Editing an antibody against the sulfur carrier protein ThiS

The target, ThiS from Vibrionaceae: MSTIALMVNDKAMDVPPGISLHALLEQLAMPLQATAVAVNEEIVSRPSWETTVLSDGDRIALFQAIAGG

The starting antibody Fv, numbered sequentially along each chain: VH: EVQLQQSGPELVQPGASVKISCKTSGYTFNYYAMHWVKQSHGKSLEWIGGINPLLGIISYKQSFKDKATLTVDKSSSTAYMELNSLTSEDSAVYYCATLLFAYWGQGTLVTVSA VL: DILLTQSPAILSVSPGERVSFSCRASQSVSSTLHWFQQRINGSPRLLIEYASNRLSGIPSRFSGSGSGTDFTLTINSVESEDIADYYCQQTDYDPLTFGSGTKLEIK

Backbone model:
Amino acid sequence: MSTIALMVNDKAMDVPPGISLHALLEQLAMPLQATAVAVNEEIVSRPSWETTVLSDGDRIALFQAIAGG
Amino acid sequence: EVQLQQSGPELVQPGASVKISCKTSGYTFNYYAMHWVKQSHGKSLEWIGGINPLLGIISYKQSFKDKATLTVDKSSSTAYMELNSLTSEDSAVYYCATLLFAYWGQGTLVTVSA
Amino acid sequence: DILLTQSPAILSVSPGERVSFSCRASQSVSSTLHWFQQRINGSPRLLIEYASNRLSGIPSRFSGSGSGTDFTLTINSVESEDIADYYCQQTDYDPLTFGSGTKLEIK
Repeated sequence: MSTIALMVNDKAMDVPPGISLHALLEQLAMPLQATAVAVNEEIVSRPSWETTVLSDGDRIALFQAIAGG
Repeated sequence: EVQLQQSGPELVQPGASVKISCKTSGYTFNYYAMHWVKQSHGKSLEWIGGINPLLGIISYKQSFKDKATLTVDKSSSTAYMELNSLTSEDSAVYYCATLLFAYWGQGTLVTVSA
Repeated sequence: DILLTQSPAILSVSPGERVSFSCRASQSVSSTLHWFQQRINGSPRLLIEYASNRLSGIPSRFSGSGSGTDFTLTINSVESEDIADYYCQQTDYDPLTFGSGTKLEIK
């Protein structure tokens, strides 16, 4: 089984080829309603997460919304 | 092969704390969040929270935010959940699960005596 | 929180029959709905992920369908080893939630 390599917040990880951005966020248990995402410095909105397929060498930046209070 | 081995059953007094361990092997611990799930006798499954070792991010269901504390030890590939201020309502089987819920530990029975 | 309502609470069927389990979500979860089997004294076992993708090692008699709010797990010819509780789960929204469960009995 092959894998592809990603950089997620500058940390390397291997994932299956063809993984969607939505699946990556689930794999990391990210708080889906409070997470903003950029792939290769471009913001990807939540409606596009399921259709955004990640490629070897993609750089993923994950940002959490600051909780009120 | 992927294995999740949980610590053994706990019989405790009200007001005490317990710390359940989930020792893992057979996969890259840092690449997958560990989830914790409660199952009270005869009832459905309730998600408690998840922790990702790669980024150190922890998510809790709101009702468990003051009850449970999730931690990991990357060097031993072990996840932990501590439950505090136990009451009889905390008596349940607690599971760890990873790889998007594809693998589960055997469960840890916690019994809080009256 | 997304409520997953499973119906009926108990299914009682004969060996070899086709059986379907229903899971209804209180709002759309697109296709991010998963099915688990739990035998007595066992841990949950993931059968179907993302509504219809059967995991490796799961018998082909199990299948899943649906999207949005209405989801179905089907066993096309029930075997005695299928006696278990069945749960749906959504992972589209925080907090992750499980359905109420359906118990499968063999008469």

All structures and binding outcomes here were computed, with no affinity measurements behind them.

The first candidate combined heavy L54→Y in CDR-H2 with light D92→G in CDR-L3, and was predicted to bind worse than the starting design. The tyrosine kept leucine's contacts with target K11 and M13 and added hydrogen bonds along that strand. Glycine gave up a salt bridge to target R46 and hydrogen bonds to target H22 and Q33. Neither edit could be blamed individually, and both were dropped.

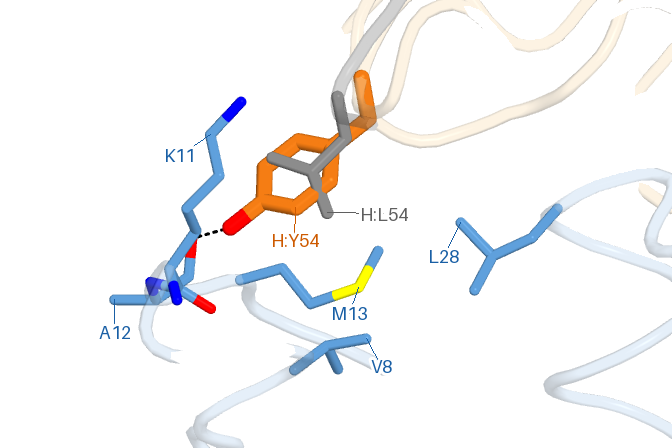
Heavy L54→Y near target K11, A12 and M13, with the old side chain gray, the new one orange and target residues blue. Dashes in these pictures mark polar contacts in a single prediction; the description keeps to bonds found in a majority of the models.

With heavy A33→Y in CDR-H1 and light S30→A in CDR-L1, predicted binding was far worse, and the complex could not be modelled reliably. Heavy A33 had rested against target L28 and A29, its backbone hydrogen-bonded to that of target Q27. So close an approach probably left no room for a ring, although removing the light S30 hydroxyl, a partner of target E50, may also have mattered.

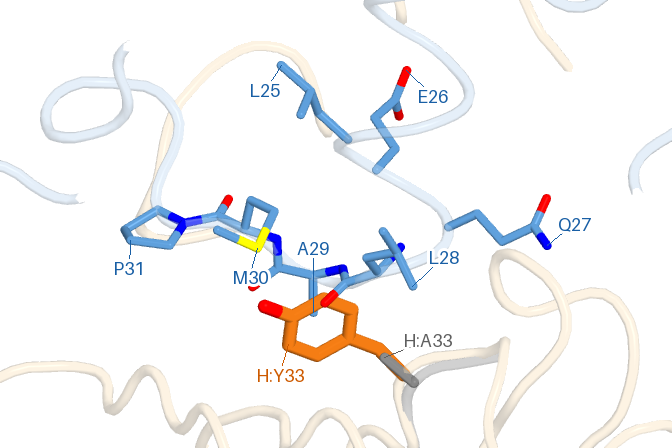
Heavy A33→Y laid onto the earlier design's pose, near target Q27, L28 and A29.

Light T91→D, a single edit in CDR-L3, was predicted to bind worse. Threonine had hydrogen-bonded to E26 on a target helix. Aspartate lost that bond and put a negative charge beside the glutamate, a repulsion that a new backbone bond to target H22 apparently could not offset. The starting design remained the best design so far.

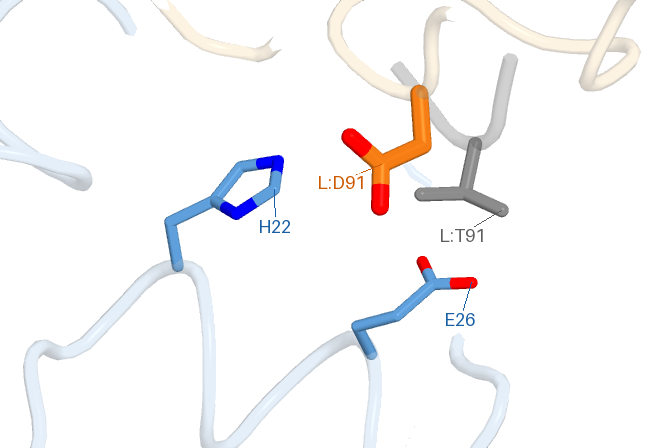
Light T91→D beside target H22 and E26.

The candidate carrying heavy L100→R in CDR-H3 was predicted to bind better. Leucine had lain against target E26 and Q27, and the longer arginine kept both contacts while reaching target A23. Wider coverage of the helix and a positive charge near the glutamate were plausible reasons, though no salt bridge appeared. This became the best design so far.

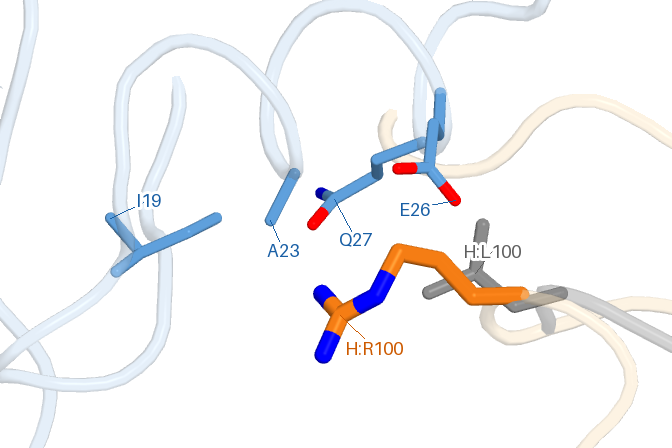
Heavy L100→R beside target A23, E26 and Q27.

Light T32→P, L55→Q and Y93→F, one in each light CDR, left predicted binding about the same. Proline kept threonine's contact with target H22 and also met target E50, while the ring at light 93 shifted from target Q33 to R46. Light 55 had no lasting contact in either form. The rearrangement brought no net advantage and was not kept.

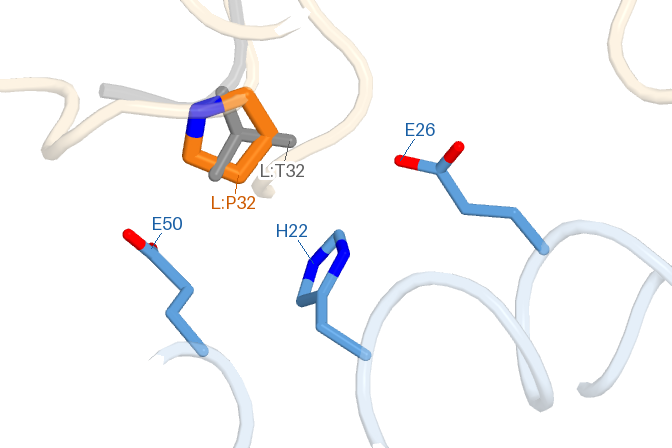
Light T32→P near target H22, E26 and E50.

A candidate with heavy Y31→W and A33→I in CDR-H1, plus light D94→E in CDR-L3, was predicted to bind far worse and had no dependable modelled position on the target. Heavy Y31 had covered target M13 and D14, and light D94 had fitted against the target loop from P31 to Q33. Every edit added bulk. Crowding at heavy 33 was again a reasonable suspicion, but was not tested alone.

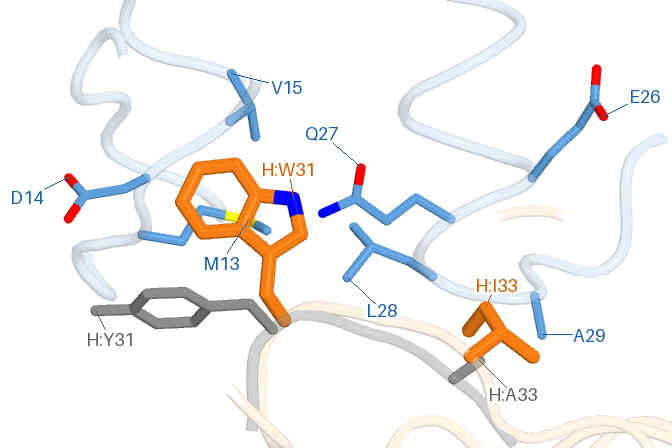
Heavy Y31→W and A33→I laid onto the earlier design's pose, near target M13, D14, Q27, L28 and A29.

Heavy Y31→H and Y32→S, neighbors in CDR-H1, together gave a design predicted to bind better. Histidine preserved the contacts with target M13, D14 and Q27 and added a hydrogen bond to the backbone of target D14. Serine still touched target Q27, suggesting that a large ring was unnecessary there. The new bond may have helped, but credit belonged to the pair, and both joined heavy R100 in the best design so far.

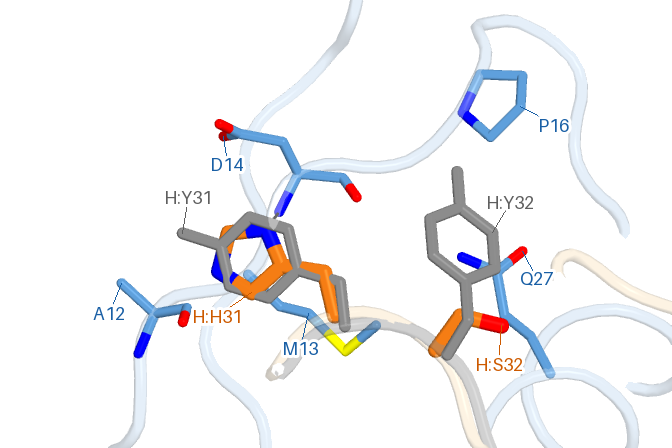
Heavy Y31→H and Y32→S near target M13, D14 and Q27.

Next came heavy L55→Y and S59→A in CDR-H2, for which predicted binding was far worse. Leucine had only grazed the target, whereas tyrosine settled against target V8, N9 and K11 and hydrogen-bonded to the V8 backbone. Alanine, lacking a hydroxyl, lost serine's bond to the backbone of target A29. Heavy H35 also lost contact with target A29, and heavy L54 with target M13. Gains at the edge seemed to be outweighed by a looser fit at the center.

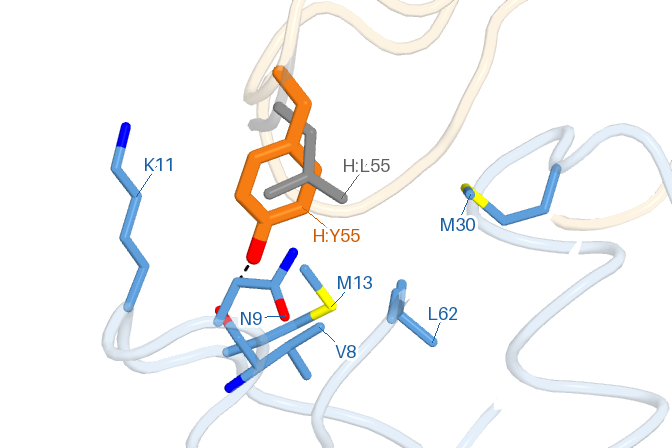
Heavy L55→Y near target V8, N9 and K11.

Pairing heavy H31→L with light D94→G produced a candidate predicted to bind far worse. Leucine still touched target M13 and D14, but its nonpolar side chain could not bond to the D14 backbone. Glycine kept a backbone bond to target Q33 while giving up aspartate's contacts with target P31 and L32, including a hydrogen bond to the L32 backbone. Either loss could have contributed.

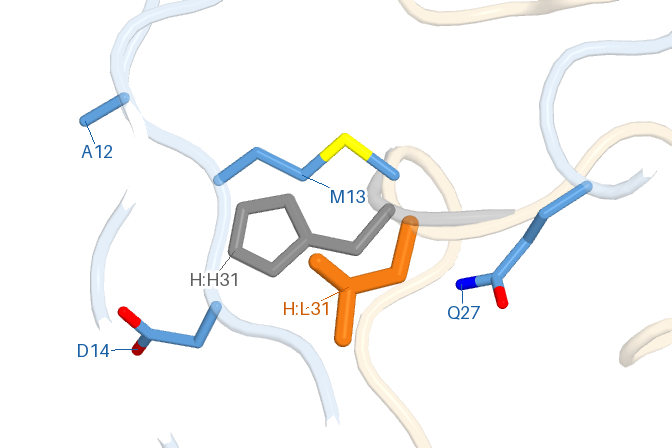
Heavy H31→L beside target M13, D14 and Q27.

On its own, light D92→Y was predicted to bind about as well as the best design so far, and was not adopted. Tyrosine lay against target R46 and kept the backbone bond to it, but lost the salt bridge and the bonds to target H22 and Q33. It also removed a negative charge near target E50, which may have balanced those losses. The salt bridge was apparently dispensable.

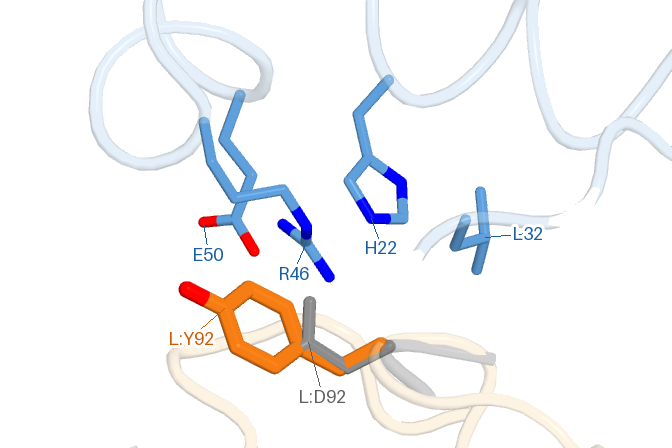
Light D92→Y near target H22, R46 and E50.

The combination of heavy H31→N, heavy G50→Y in CDR-H2 and light D94→S was predicted to bind far worse. Asparagine retained the bond to the backbone of target D14, but serine at light 94 no longer held the target loop. Where glycine had brushed target A29, tyrosine bonded to its backbone, yet heavy A33 and N52 lost contact with target L28, and heavy H35 with target A29. The ring may have wedged the surfaces apart, compounding the loss at light 94.

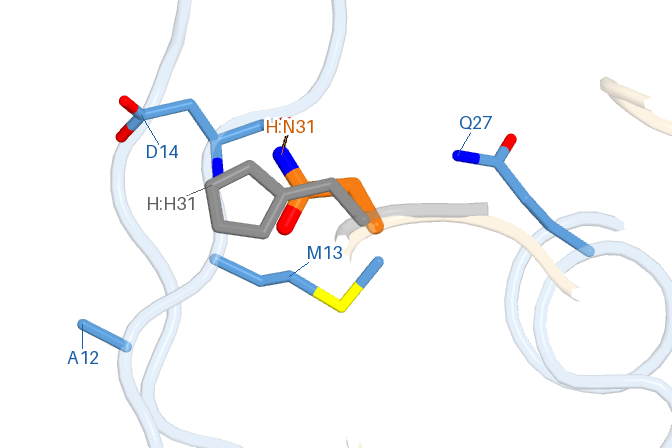
Heavy H31→N beside target M13, D14 and Q27.

When heavy G50→L, N52→L and L55→M were made together in CDR-H2, predicted binding became far worse. The antibody took up a different position, with the new leucines touching target T3 and the methionine near target P16 and I19. Heavy N52 had hydrogen-bonded to the backbone of target L28, which a leucine side chain could not do. That loss, or bulk at heavy 50, may have unsettled the original fit.

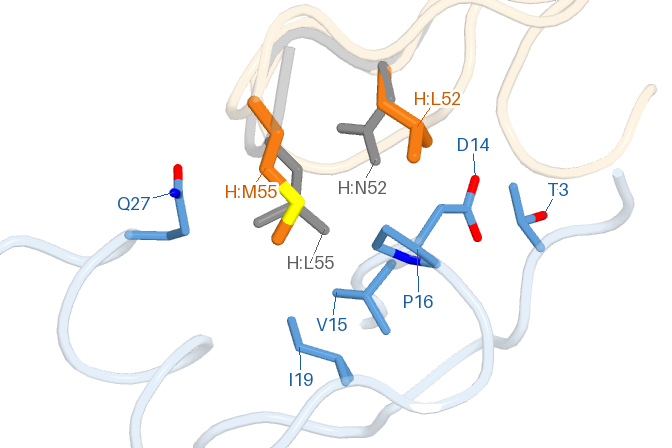
Heavy L55→M and N52→L near target T3, D14, V15, P16 and I19, with the old binder laid onto the new pose.

Another candidate joined heavy N52→F and L55→I to light D92→Q, and was predicted to bind far worse. Phenylalanine touched target M13 and L28 but forfeited the bond to the L28 backbone. Isoleucine remained at the fringe, and glutamine kept only the backbone bond to target R46. Since light 92 had tolerated losing its charge, heavy 52 was the likeliest cause, though not a proven one.

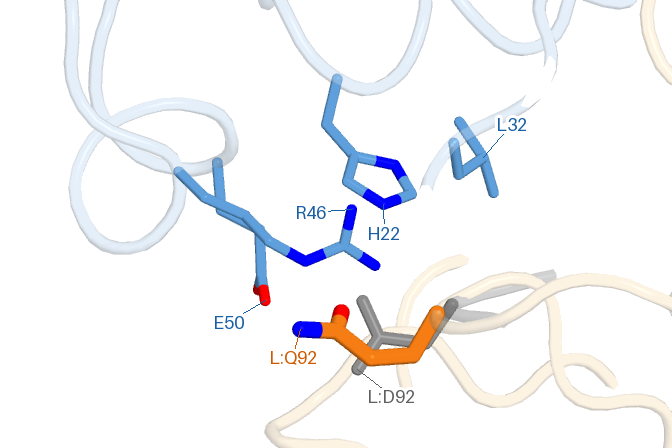
Light D92→Q near target H22, R46 and E50.

Light T32→I, D92→Y and Y93→N yielded a candidate predicted to bind better. Isoleucine stayed against target H22 and traded a hydrogen bond to target E50 for close packing. The backbone of light Y92 bonded to target H22 and R46, while asparagine kept the contact with target Q33 and added a hydrogen bond to R46. Light D92→Y alone had made little difference, so the gain presumably needed one or both companions. All three entered the best design so far.

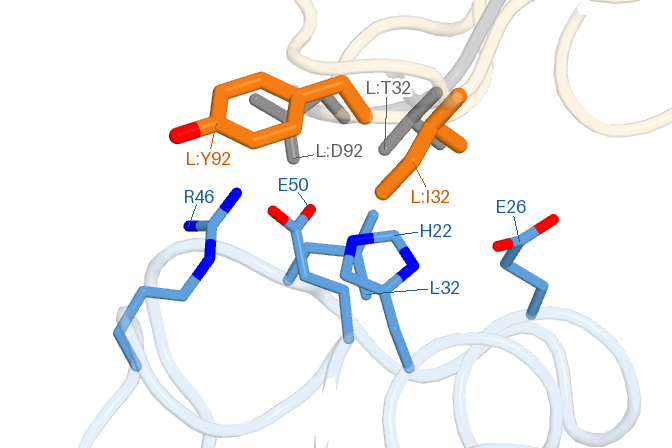
Light D92→Y and T32→I near target H22, R46 and E50.

Heavy L55→I with L99→I in CDR-H3 left predicted binding essentially unchanged. Heavy 55 went from glancing contacts to resting against target N9, while heavy 99 lost its faint touch on target Q27. Such conservative swaps at marginal positions probably had little to alter, and neither was kept.

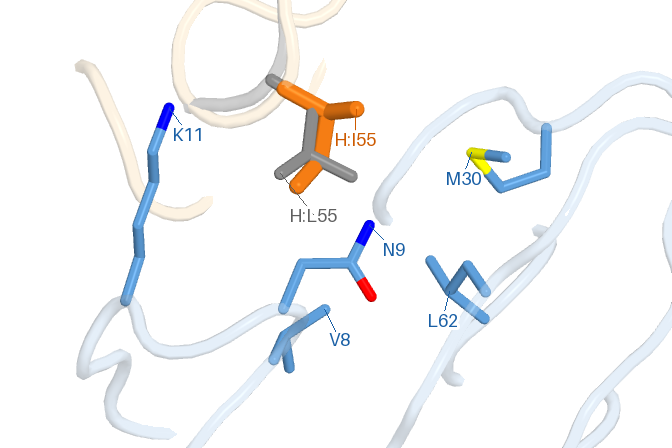
Heavy L55→I near target V8, N9 and K11.

The best design overall carried heavy Y31→H, Y32→S and L100→R with light T32→I, D92→Y and Y93→N. It was predicted to bind far better than the starting design, and its interface was modelled with confidence.

Its sequence: VH: EVQLQQSGPELVQPGASVKISCKTSGYTFNHSAMHWVKQSHGKSLEWIGGINPLLGIISYKQSFKDKATLTVDKSSSTAYMELNSLTSEDSAVYYCATLRFAYWGQGTLVTVSA VL: DILLTQSPAILSVSPGERVSFSCRASQSVSSILHWFQQRINGSPRLLIEYASNRLSGIPSRFSGSGSGTDFTLTINSVESEDIADYYCQQTYNDPLTFGSGTKLEIK

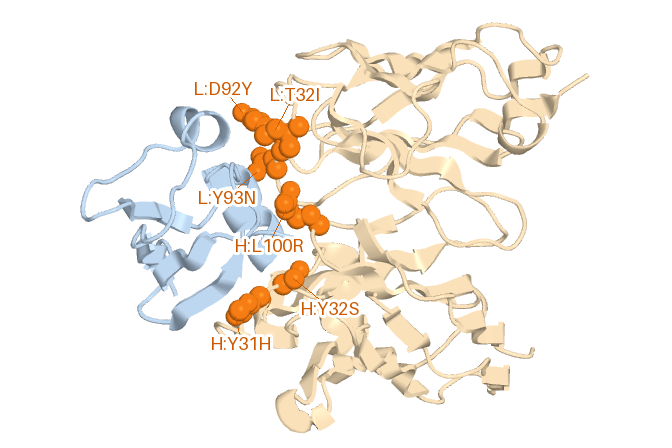
The final complex, with the target pale blue, the binder pale orange and side chains that differ from the start as orange spheres.

The predictions favored a close fit to the target backbone from Q27 to A29, with small residues at heavy 33 and 50 and hydrogen-bonding side chains at heavy N52 and S59. Beside it, heavy H31, paired with a small S32, offered a polar ring to target M13 and D14, while heavy L54 and I57 supplied nonpolar contact with target M13 and M30. The helix around target E26 suited a long, positive residue at heavy 100 and hydroxyls at light T91 and Y50. Target H22, R46 and E50 were well served by light I32, Y92 and N93 as a set, and the target loop from P31 to Q33 by light D94.

The clearest thing to avoid was an acid at light 91, beside target E26. Bulk at heavy 33 or 50 and replacement of heavy N52, heavy S59 or light D94 also accompanied much weaker predicted binding, though always alongside other edits. Extra contacts seemed to be worth little when they came at the expense of this central fit.